Client: The site features a phenylalanine on one of the target's strands, with another just after it in a loop. What are we starting from?

Consultant: The target is a CENP-V/GFA domain-containing protein from Aspergillaceae, and the binder is a nanobody. All structures and outcomes here are computed from modelled complexes, not measured.

Target: MPYTGRCNCTSISITLPAQPERSVACHCLNCKKAGGGSFSINYFINQDDMTIEDPSQAMKIYHDPNTSSGNKIQRHFCSSCGSPLFTLSPKVPGKAYLKAALFDSVSKPESVFFGDKQEEWVSISTA

Starting binder: QVQLQESGGGLVQAGGSLRLSCAASGNIRLTPLMGWYRQAPGKEREFVAAILLRTSTAYADSVKGRFTISRDNAKNTVYLQMNSLKPEDTAVYYCASIDYDYWGQGTQVTVSS

Modelled complex:
Amino acid sequence: MPYTGRCNCTSISITLPAQPERSVACHCLNCKKAGGGSFSINYFINQDDMTIEDPSQAMKIYHDPNTSSGNKIQRHFCSSCGSPLFTLSPKVPGKAYLKAALFDSVSKPESVFFGDKQEEWVSISTA
Amino acid sequence: QVQLQESGGGLVQAGGSLRLSCAASGNIRLTPLMGWYRQAPGKEREFVAAILLRTSTAYADSVKGRFTISRDNAKNTVYLQMNSLKPEDTAVYYCASIDYDYWGQGTQVTVSS
Repeated sequence: MPYTGRCNCTSISITLPAQPERSVACHCLNCKKAGGGSFSINYFINQDDMTIEDPSQAMKIYHDPNTSSGNKIQRHFCSSCGSPLFTLSPKVPGKAYLKAALFDSVSKPESVFFGDKQEEWVSISTA
Repeated sequence: QVQLQESGGGLVQAGGSLRLSCAASGNIRLTPLMGWYRQAPGKEREFVAAILLRTSTAYADSVKGRFTISRDNAKNTVYLQMNSLKPEDTAVYYCASIDYDYWGQGTQVTVSS
């Protein structure tokens, strides 16, 4: 069952072969700033599983120097509407952190990154 | 801070196998995204394998089908099973928490032809 997500303006779509069973929550400050929320929800998937349709060539890359790791994070976003799309890390080649919010149905998170940065008033069920 | 302890390295002939272990010590727990990296003399440290929780894995192309990463959260340990070893696998192997950027001290693996 193909699983398709779109940016807010719908100019970019990303399709996976199937909805991933679980997602991952991240509370790092860079994710909060990039998405404007108190955490992000991502799918940790093979880069090759993404079929990206961007006929308007709206996708841009921000090379985030992520000071905690010293490695640049490549944040892909829609330049037309600002929607974050996915992030690549050189530390784990071949994988992508795909923003689950692009999809109408979002899988429950299995784990939490940077839980020490989680706001005290936020609760995330990973069960 | 380095609180990960690798073990299981050594000298092995080509075609042989080794199993590396990485135990978190003290009050340090395994983190959701753990991995193995290696560094050969004169080369940069390179990615070998990663595991998210127990089942979501990634491998460098050079080791796919030969190496298997796994973890046992009850034992606070990550493993790297290395089969069909080649001389080019010779390196110091480092265990890491990828998400929190913690690194072990490394264990030497030497594969003789």

Numbering runs sequentially along each chain, without an antibody scheme. That strand residue is the target's Phe113. Each trial alters the template, meaning the best binder so far.

Client: The first trial puts phenylalanine in place of Leu53 and serine in place of Tyr100. What do the originals touch?

Consultant: Leu53, in CDR2, rests on the target's Glu110 and Ser111; Tyr100, in CDR3, meets its Phe114 and hydrogen-bonds to its Asp116. The variant is predicted to bind about equally well, so the template stays. Phe53 adds the target's Val24 while Ser100 makes no lasting contact, so gain and loss may cancel.

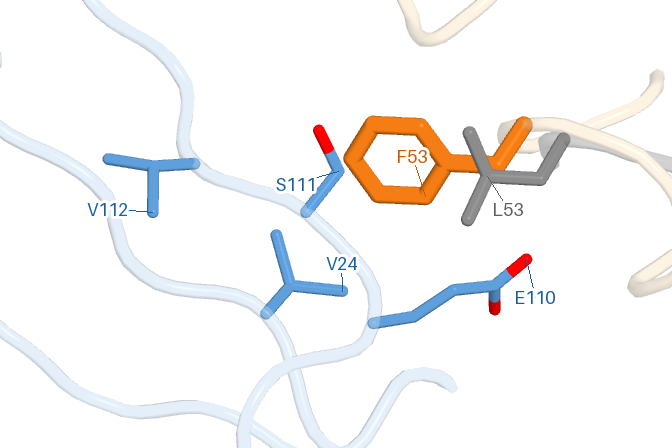
Phenylalanine replacing Leu53 near target Val24, Glu110 and Ser111, with old side chains gray, new ones orange and target residues blue. These views use one predicted model apiece and draw its polar contacts as dashes; the text counts only contacts that most of the models share.

Client: What about glutamine in place of both Leu52 and Ser56?

Consultant: In CDR2, Leu52 lies against the target's Val24, Phe44 and Phe113, and Ser56 grazes its Phe44 and Lys95. The modelled interaction holds level, and neither change is kept. Gln52 trades Phe113 for a hydrogen bond to target Tyr97, and Gln56 settles on Phe44, perhaps compensating.

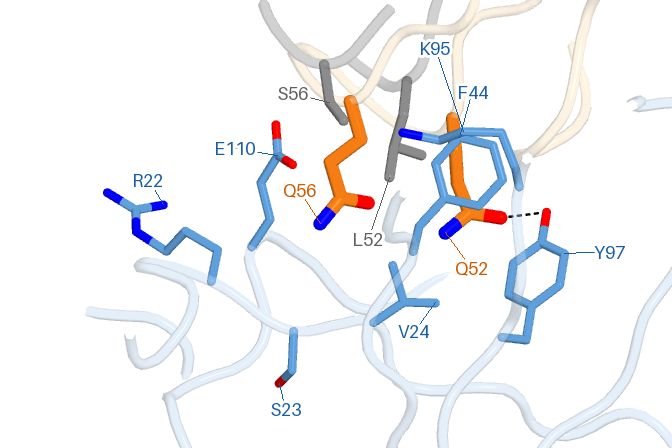
Glutamines replacing Leu52 and Ser56 near target Val24, Phe44 and Tyr97.

Client: And tyrosine in place of Arg29, with leucine in place of Asp99?

Consultant: Arg29, in CDR1, has no regular partner; Asp99, in CDR3, sits on the target's Phe113. This is expected to be a stronger binder and becomes the template. Leu99 reaches both Phe113 and Phe114 of the target, while Tyr29 stays unengaged. Leucine plausibly suits those rings better than a carboxylate, though the changes aren't separated.

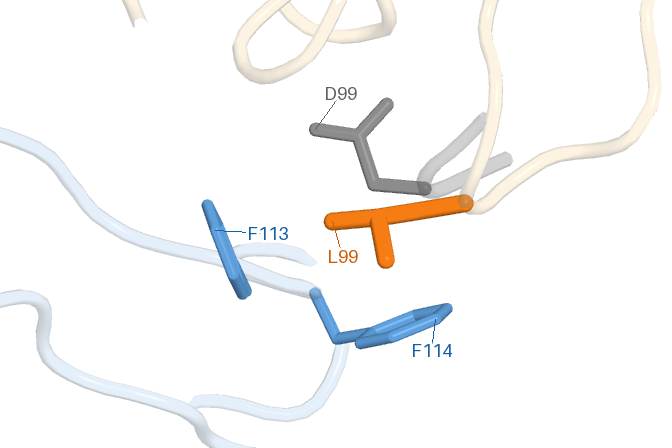
Leucine replacing Asp99 beside target Phe113 and Phe114.

Client: Suppose glutamine in place of Leu52 comes with serine in place of Asp101.

Consultant: Leu52 now also touches the target's Glu110, and Asp101, in CDR3, forms a salt bridge with its Lys91. The pair is predicted to bind far worse and is dropped. No reliable pose emerges to explain why. Glutamine was tolerated earlier, so I suspect the serine or the combination.

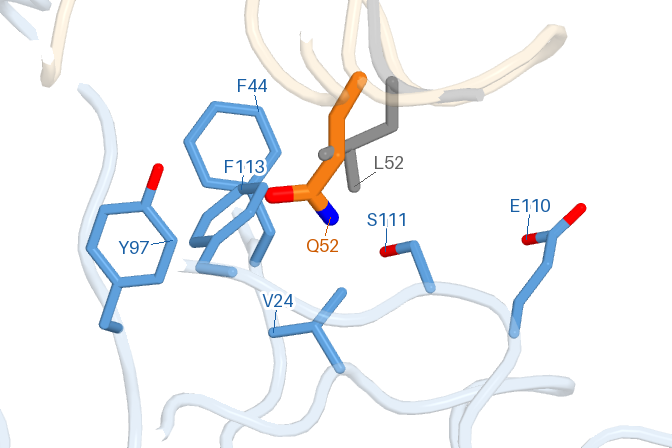
Glutamine replacing Leu52, with target Val24, Phe44, Glu110 and Phe113.

Client: How about leucine in place of Arg54 and arginine in place of Leu99?

Consultant: Arg54, in CDR2, leans on the target's Glu110 and bonds to it through the backbone, but lies near the target's like-charged Arg22. Leu99 covers the two phenylalanines. The result is comparable by the score, leaving the template unchanged. Leu54 keeps the Glu110 contacts and Arg99 keeps both rings, probably helped by its long aliphatic stem.

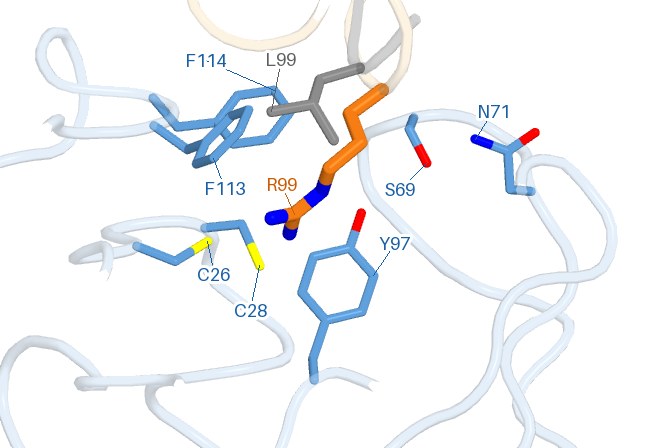
Arginine replacing Leu99 near target Phe113 and Phe114.

Client: Next, alanine in place of Leu30 and methionine in place of Leu33?

Consultant: Both are in CDR1, where Leu30 has no steady partner and Leu33 touches the target's Phe44. The modelled interaction gets stronger, and both changes carry forward. Met33 spans target Phe44 and Phe113, while Ala30 stays clear. The binder's Tyr29 and Tyr100 also gain contact with target Asp116. Methionine's flexible reach may help, though alanine could contribute indirectly.

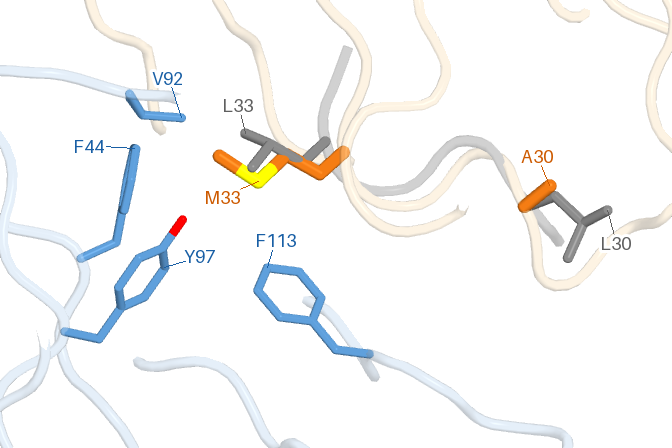
Methionine replacing Leu33 and alanine replacing Leu30, with target Phe44 and Phe113.

Client: What happens with glycine in place of Ala58 and tyrosine in place of Ile98?

Consultant: Ala58, at the end of CDR2, touches the target's Phe44 and Lys95. Ile98, in CDR3, nestles against its Lys91 and Val92, with a backbone hydrogen bond to Lys91. This is expected to be a much weaker binder, so the template stands. The pose is too uncertain to read; tyrosine might crowd the loop, or glycine might remove useful packing.

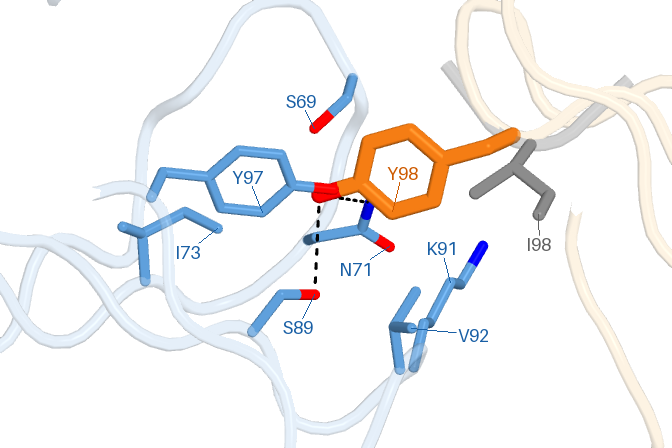
Tyrosine replacing Ile98, with target Lys91 and Val92.

Client: And isoleucine in place of Leu99, plus tyrosine in place of Asp101?

Consultant: Leu99 lies on the target's Phe113 and Phe114, and Asp101 pairs with its Lys91. The variant is inferior by the score and is set aside. Ile99 keeps both rings, while Tyr101 only rests against Lys91. Losing that polar pairing may cost something, as may isoleucine's different shape.

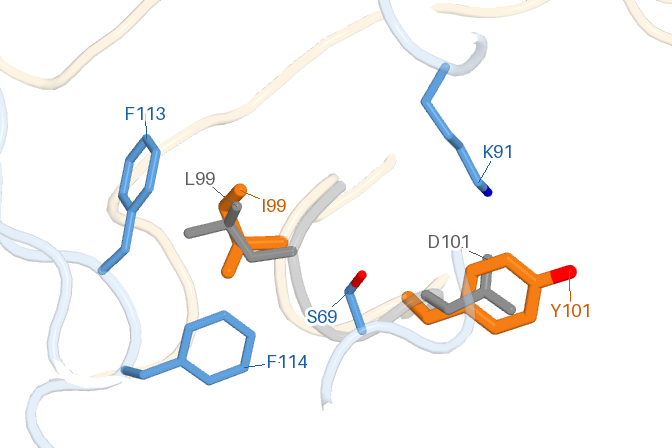
Isoleucine replacing Leu99 and tyrosine replacing Asp101, near target Lys91, Phe113 and Phe114.

Client: In CDR1, what about histidine in place of Tyr29 and leucine in place of Pro32?

Consultant: Tyr29 lies along the target's Gly115 and Asp116, and Pro32 against its Val112 and Phe113. The modelled interaction gets much weaker, so neither stays. His29 loses steady contact and Leu32 retains only Phe113. The binder's Leu52 and Arg54 also lose contacts with target Glu110, suggesting the disturbance spreads to CDR2.

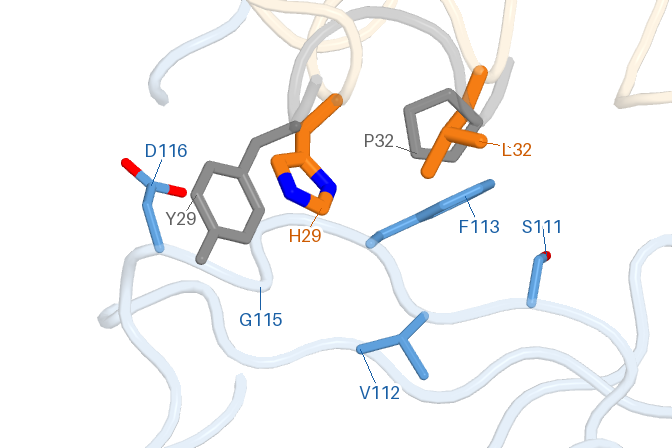
Leucine replacing Pro32 and histidine replacing Tyr29, near target Val112, Phe113, Gly115 and Asp116.

Client: Then phenylalanine in place of Tyr29, with tyrosine in place of Leu52?

Consultant: Tyr29 has those same partners, and Leu52 fits among the target's Phe44, Glu110 and Phe113. This design is predicted to bind far worse and is discarded. Without a trustworthy pose, I can only guess that tyrosine is too bulky at 52 or that the hydroxyl at 29 matters.

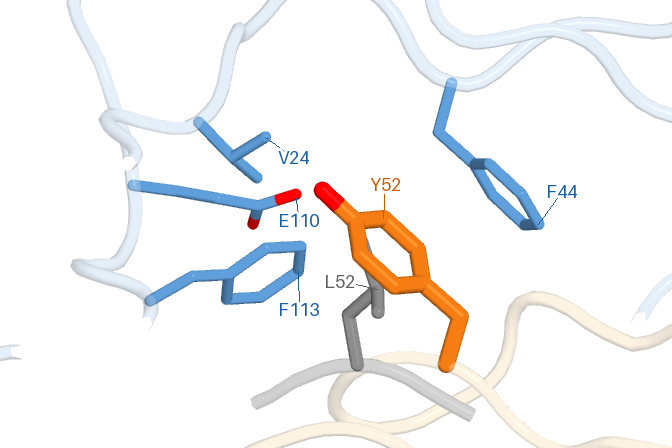
Tyrosine replacing Leu52, with target Phe44, Glu110 and Phe113.

Client: What if leucine in place of Pro32 accompanies aspartate in place of Leu99?

Consultant: Both originals touch the target's Phe113, with Pro32 also on its Val112 and Leu99 on its Phe114. The variant is far inferior by the score, and the template remains. Leu32 keeps proline's partners and adds target Ser111, but Asp99 loses Phe113. A short charged side chain probably suits those rings poorly, and CDR2 again loses contacts with target Glu110.

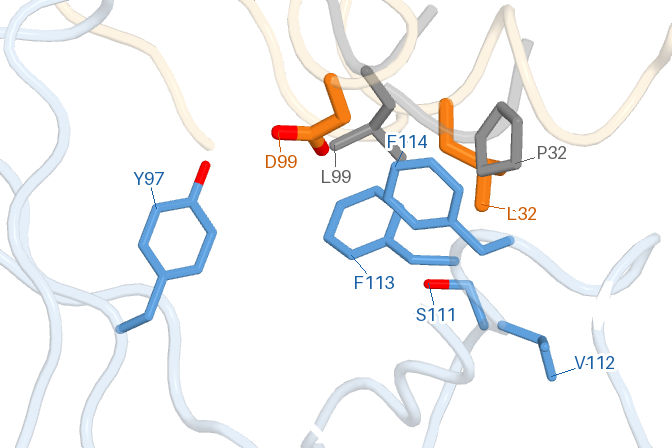
Aspartate replacing Leu99 and leucine replacing Pro32, beside target Ser111 through Phe114.

Client: How does phenylalanine in place of Tyr29 fare with isoleucine in place of Leu99?

Consultant: Tyr29 meets the target's Gly115 and Asp116, and Leu99 its two phenylalanines. I expect a weaker binder from the predictions, so both are left out. Ile99 holds the rings, but Phe29 disengages. The missing hydroxyl may matter, although isoleucine is again a suspect.

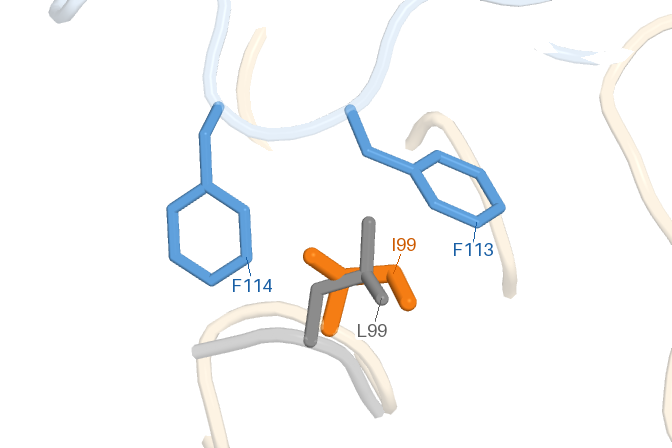
Isoleucine replacing Leu99 beside target Phe113 and Phe114.

Client: What of alanine in place of Leu52 and isoleucine in place of Thr55?

Consultant: Leu52 contacts the target's Phe44, Glu110 and Phe113; Thr55, also in CDR2, makes a backbone hydrogen bond to Glu110. The modelled interaction gets far weaker, and the template is retained. Ala52 reaches only Phe44, and Ile55 has no stable contact. Alanine seems too short to fill this space, though the lost bond could matter too.

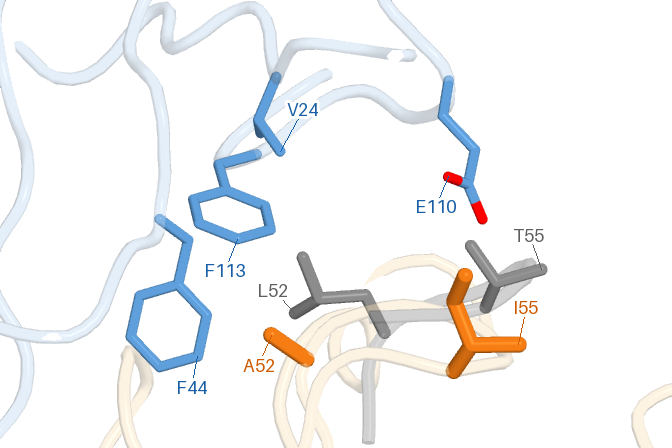
Alanine replacing Leu52 and isoleucine replacing Thr55, near target Phe44, Glu110 and Phe113.

Client: And isoleucine in place of Leu53, with asparagine in place of Asp101?

Consultant: Leu53 touches the target's Ser111, and Asp101 bridges to its Lys91. Predicted binding is essentially unchanged, as is the template. Ile53 keeps Ser111, and Asn101 hydrogen-bonds to Lys91. That suggests a well-placed polar group can serve there without a full charge.

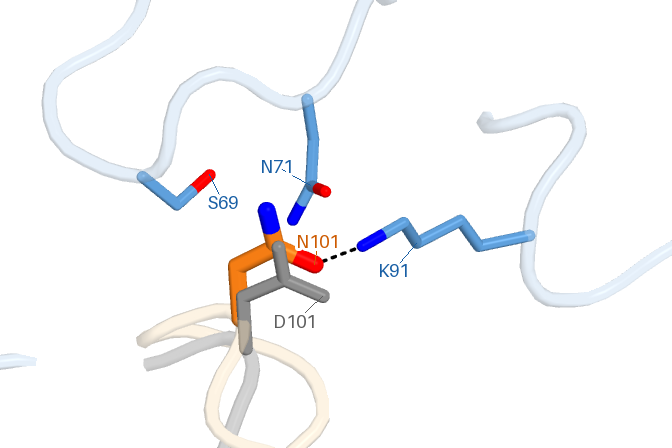
Asparagine replacing Asp101 near target Lys91.

Client: What about lysine in place of Arg54 and valine in place of Tyr100?

Consultant: Arg54 engages the target's Glu110 and the backbone of its Thr126. Tyr100 lies on its Phe114 and Asp116, hydrogen-bonding to the latter. This is expected to be a much weaker binder and is not adopted. Both replacements merely brush the target, and the binder's Tyr29 and Met33 lose contacts. Each position tolerated a change earlier, so the combined loss may be responsible.

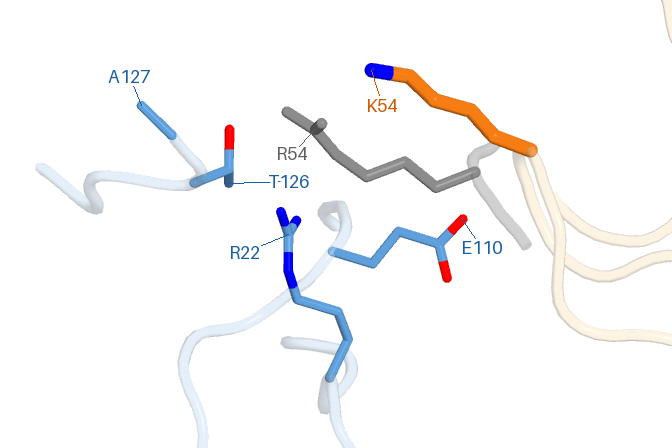
Lysine replacing Arg54 near target Arg22, Glu110 and Thr126.

Client: Now glutamate in place of Pro32, with isoleucine in place of Leu99?

Consultant: Pro32 rests on the target's Val112 and Phe113, and Leu99 on its Phe113 and Phe114. The pair is predicted to bind worse and isn't kept. Glu32 hydrogen-bonds to target Ser111 and Ile99 keeps both rings, but the pose shifts, taking the binder's Leu52 off Phe113. Every variant with Ile99 has fallen behind, so branching near the backbone may fit poorly.

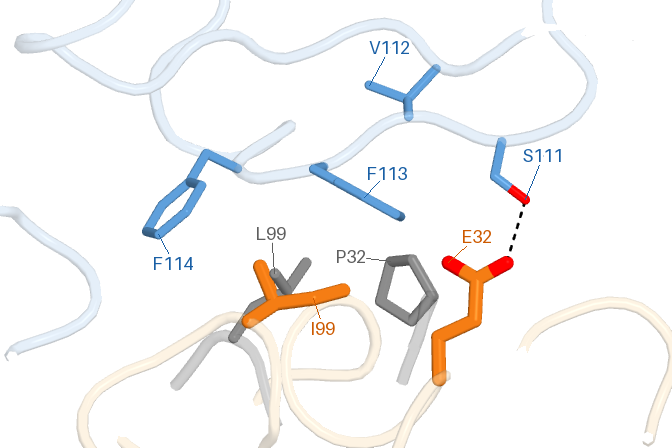
Isoleucine replacing Leu99 and glutamate replacing Pro32, beside target Ser111 through Phe114.

Client: And glutamate in place of Pro32, with arginine in place of Leu53?

Consultant: Pro32 has those same contacts, and Leu53 touches the target's Ser111. This variant is superior by the score and becomes the template. Glu32 lies along target Ser111, Val112 and Phe113, hydrogen-bonding to Ser111 and the Val112 backbone, while Arg53 only skims Ser111. Glutamate seems to add polar anchoring while preserving packing, but its different outcome alongside Ile99 shows that the accompanying change matters.

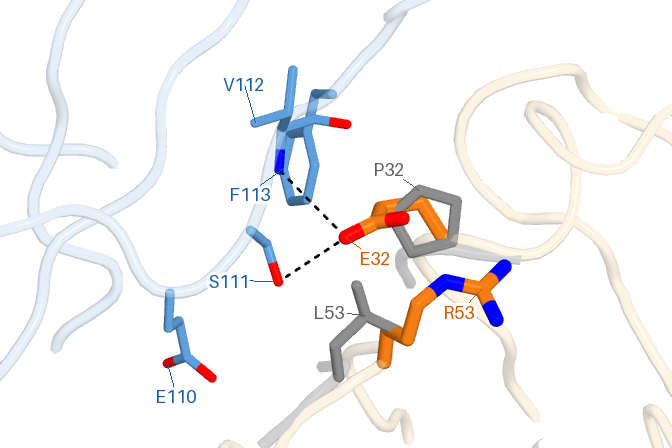
Glutamate replacing Pro32 and arginine replacing Leu53, beside target Glu110 through Phe113.

Client: What about glutamine in place of Arg54 and leucine in place of Tyr100?

Consultant: Arg54 rests on the target's Glu110 and hydrogen-bonds to its Thr126; Tyr100 covers its Phe114 and bonds to its Asp116. The modelled interaction gets weaker, so the template holds. Gln54 keeps only Glu110 and Leu100 only Phe114, while the binder's Glu32 loses its bond to target Val112. Shedding these hydrogen bonds together probably explains the decline.

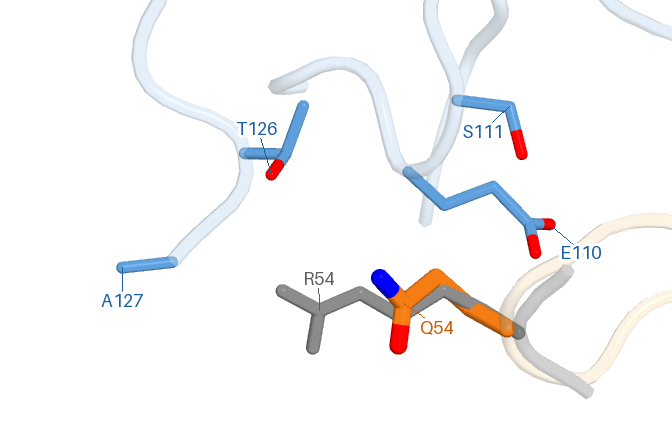
Glutamine replacing Arg54 near target Glu110 and Thr126.

Client: Which design comes out best overall?

Consultant: The template carrying Tyr29, Ala30, Glu32, Met33, Arg53 and Leu99. It is predicted to bind far better than the start, with a confidently modelled interface.

Final binder: QVQLQESGGGLVQAGGSLRLSCAASGNIYATEMMGWYRQAPGKEREFVAAILRRTSTAYADSVKGRFTISRDNAKNTVYLQMNSLKPEDTAVYYCASILYDYWGQGTQVTVSS

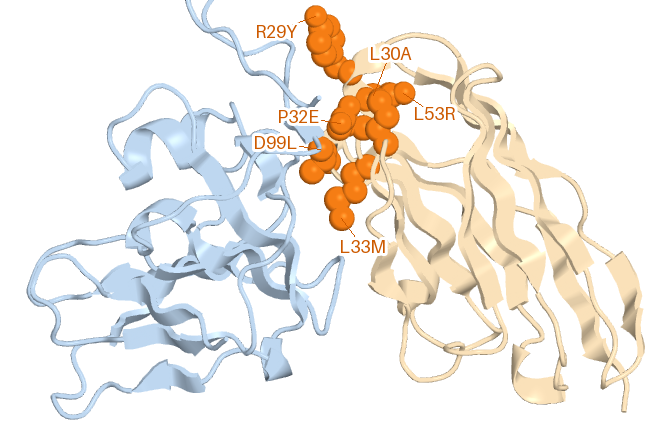
The final complex, with the target pale blue, the binder pale orange and side chains differing from the start as orange spheres.

Client: So what does this target want from a binder?

Consultant: The predictions favor covering its Phe44, Phe113 and Phe114 with medium-sized, mostly hydrophobic side chains: the binder's Met33, Leu52 and Leu99, with arginine apparently tolerated at 99. Its loop from Lys91 to Pro93 is met by the binder's Ile98 and framework Tyr37 and Phe47, and the binder's Ala58 sits against target Phe44 and Lys95.

Around that core, they favor polar partners: binder Glu32 for target Ser111 and Val112, tyrosines at 29 and 100 near target Asp116, aspartate or asparagine at 101 for target Lys91, and binder residues 54 to 56 along target Glu110. Binder position 53 seems permissive.

They disfavor leucine at 32, alanine or tyrosine at 52, isoleucine or aspartate at 99, replacing Tyr29, changing Ala58 and Ile98 together to glycine and tyrosine, and giving up Arg54 and Tyr100 at once. Because the changes came in pairs, each preference remains an inference.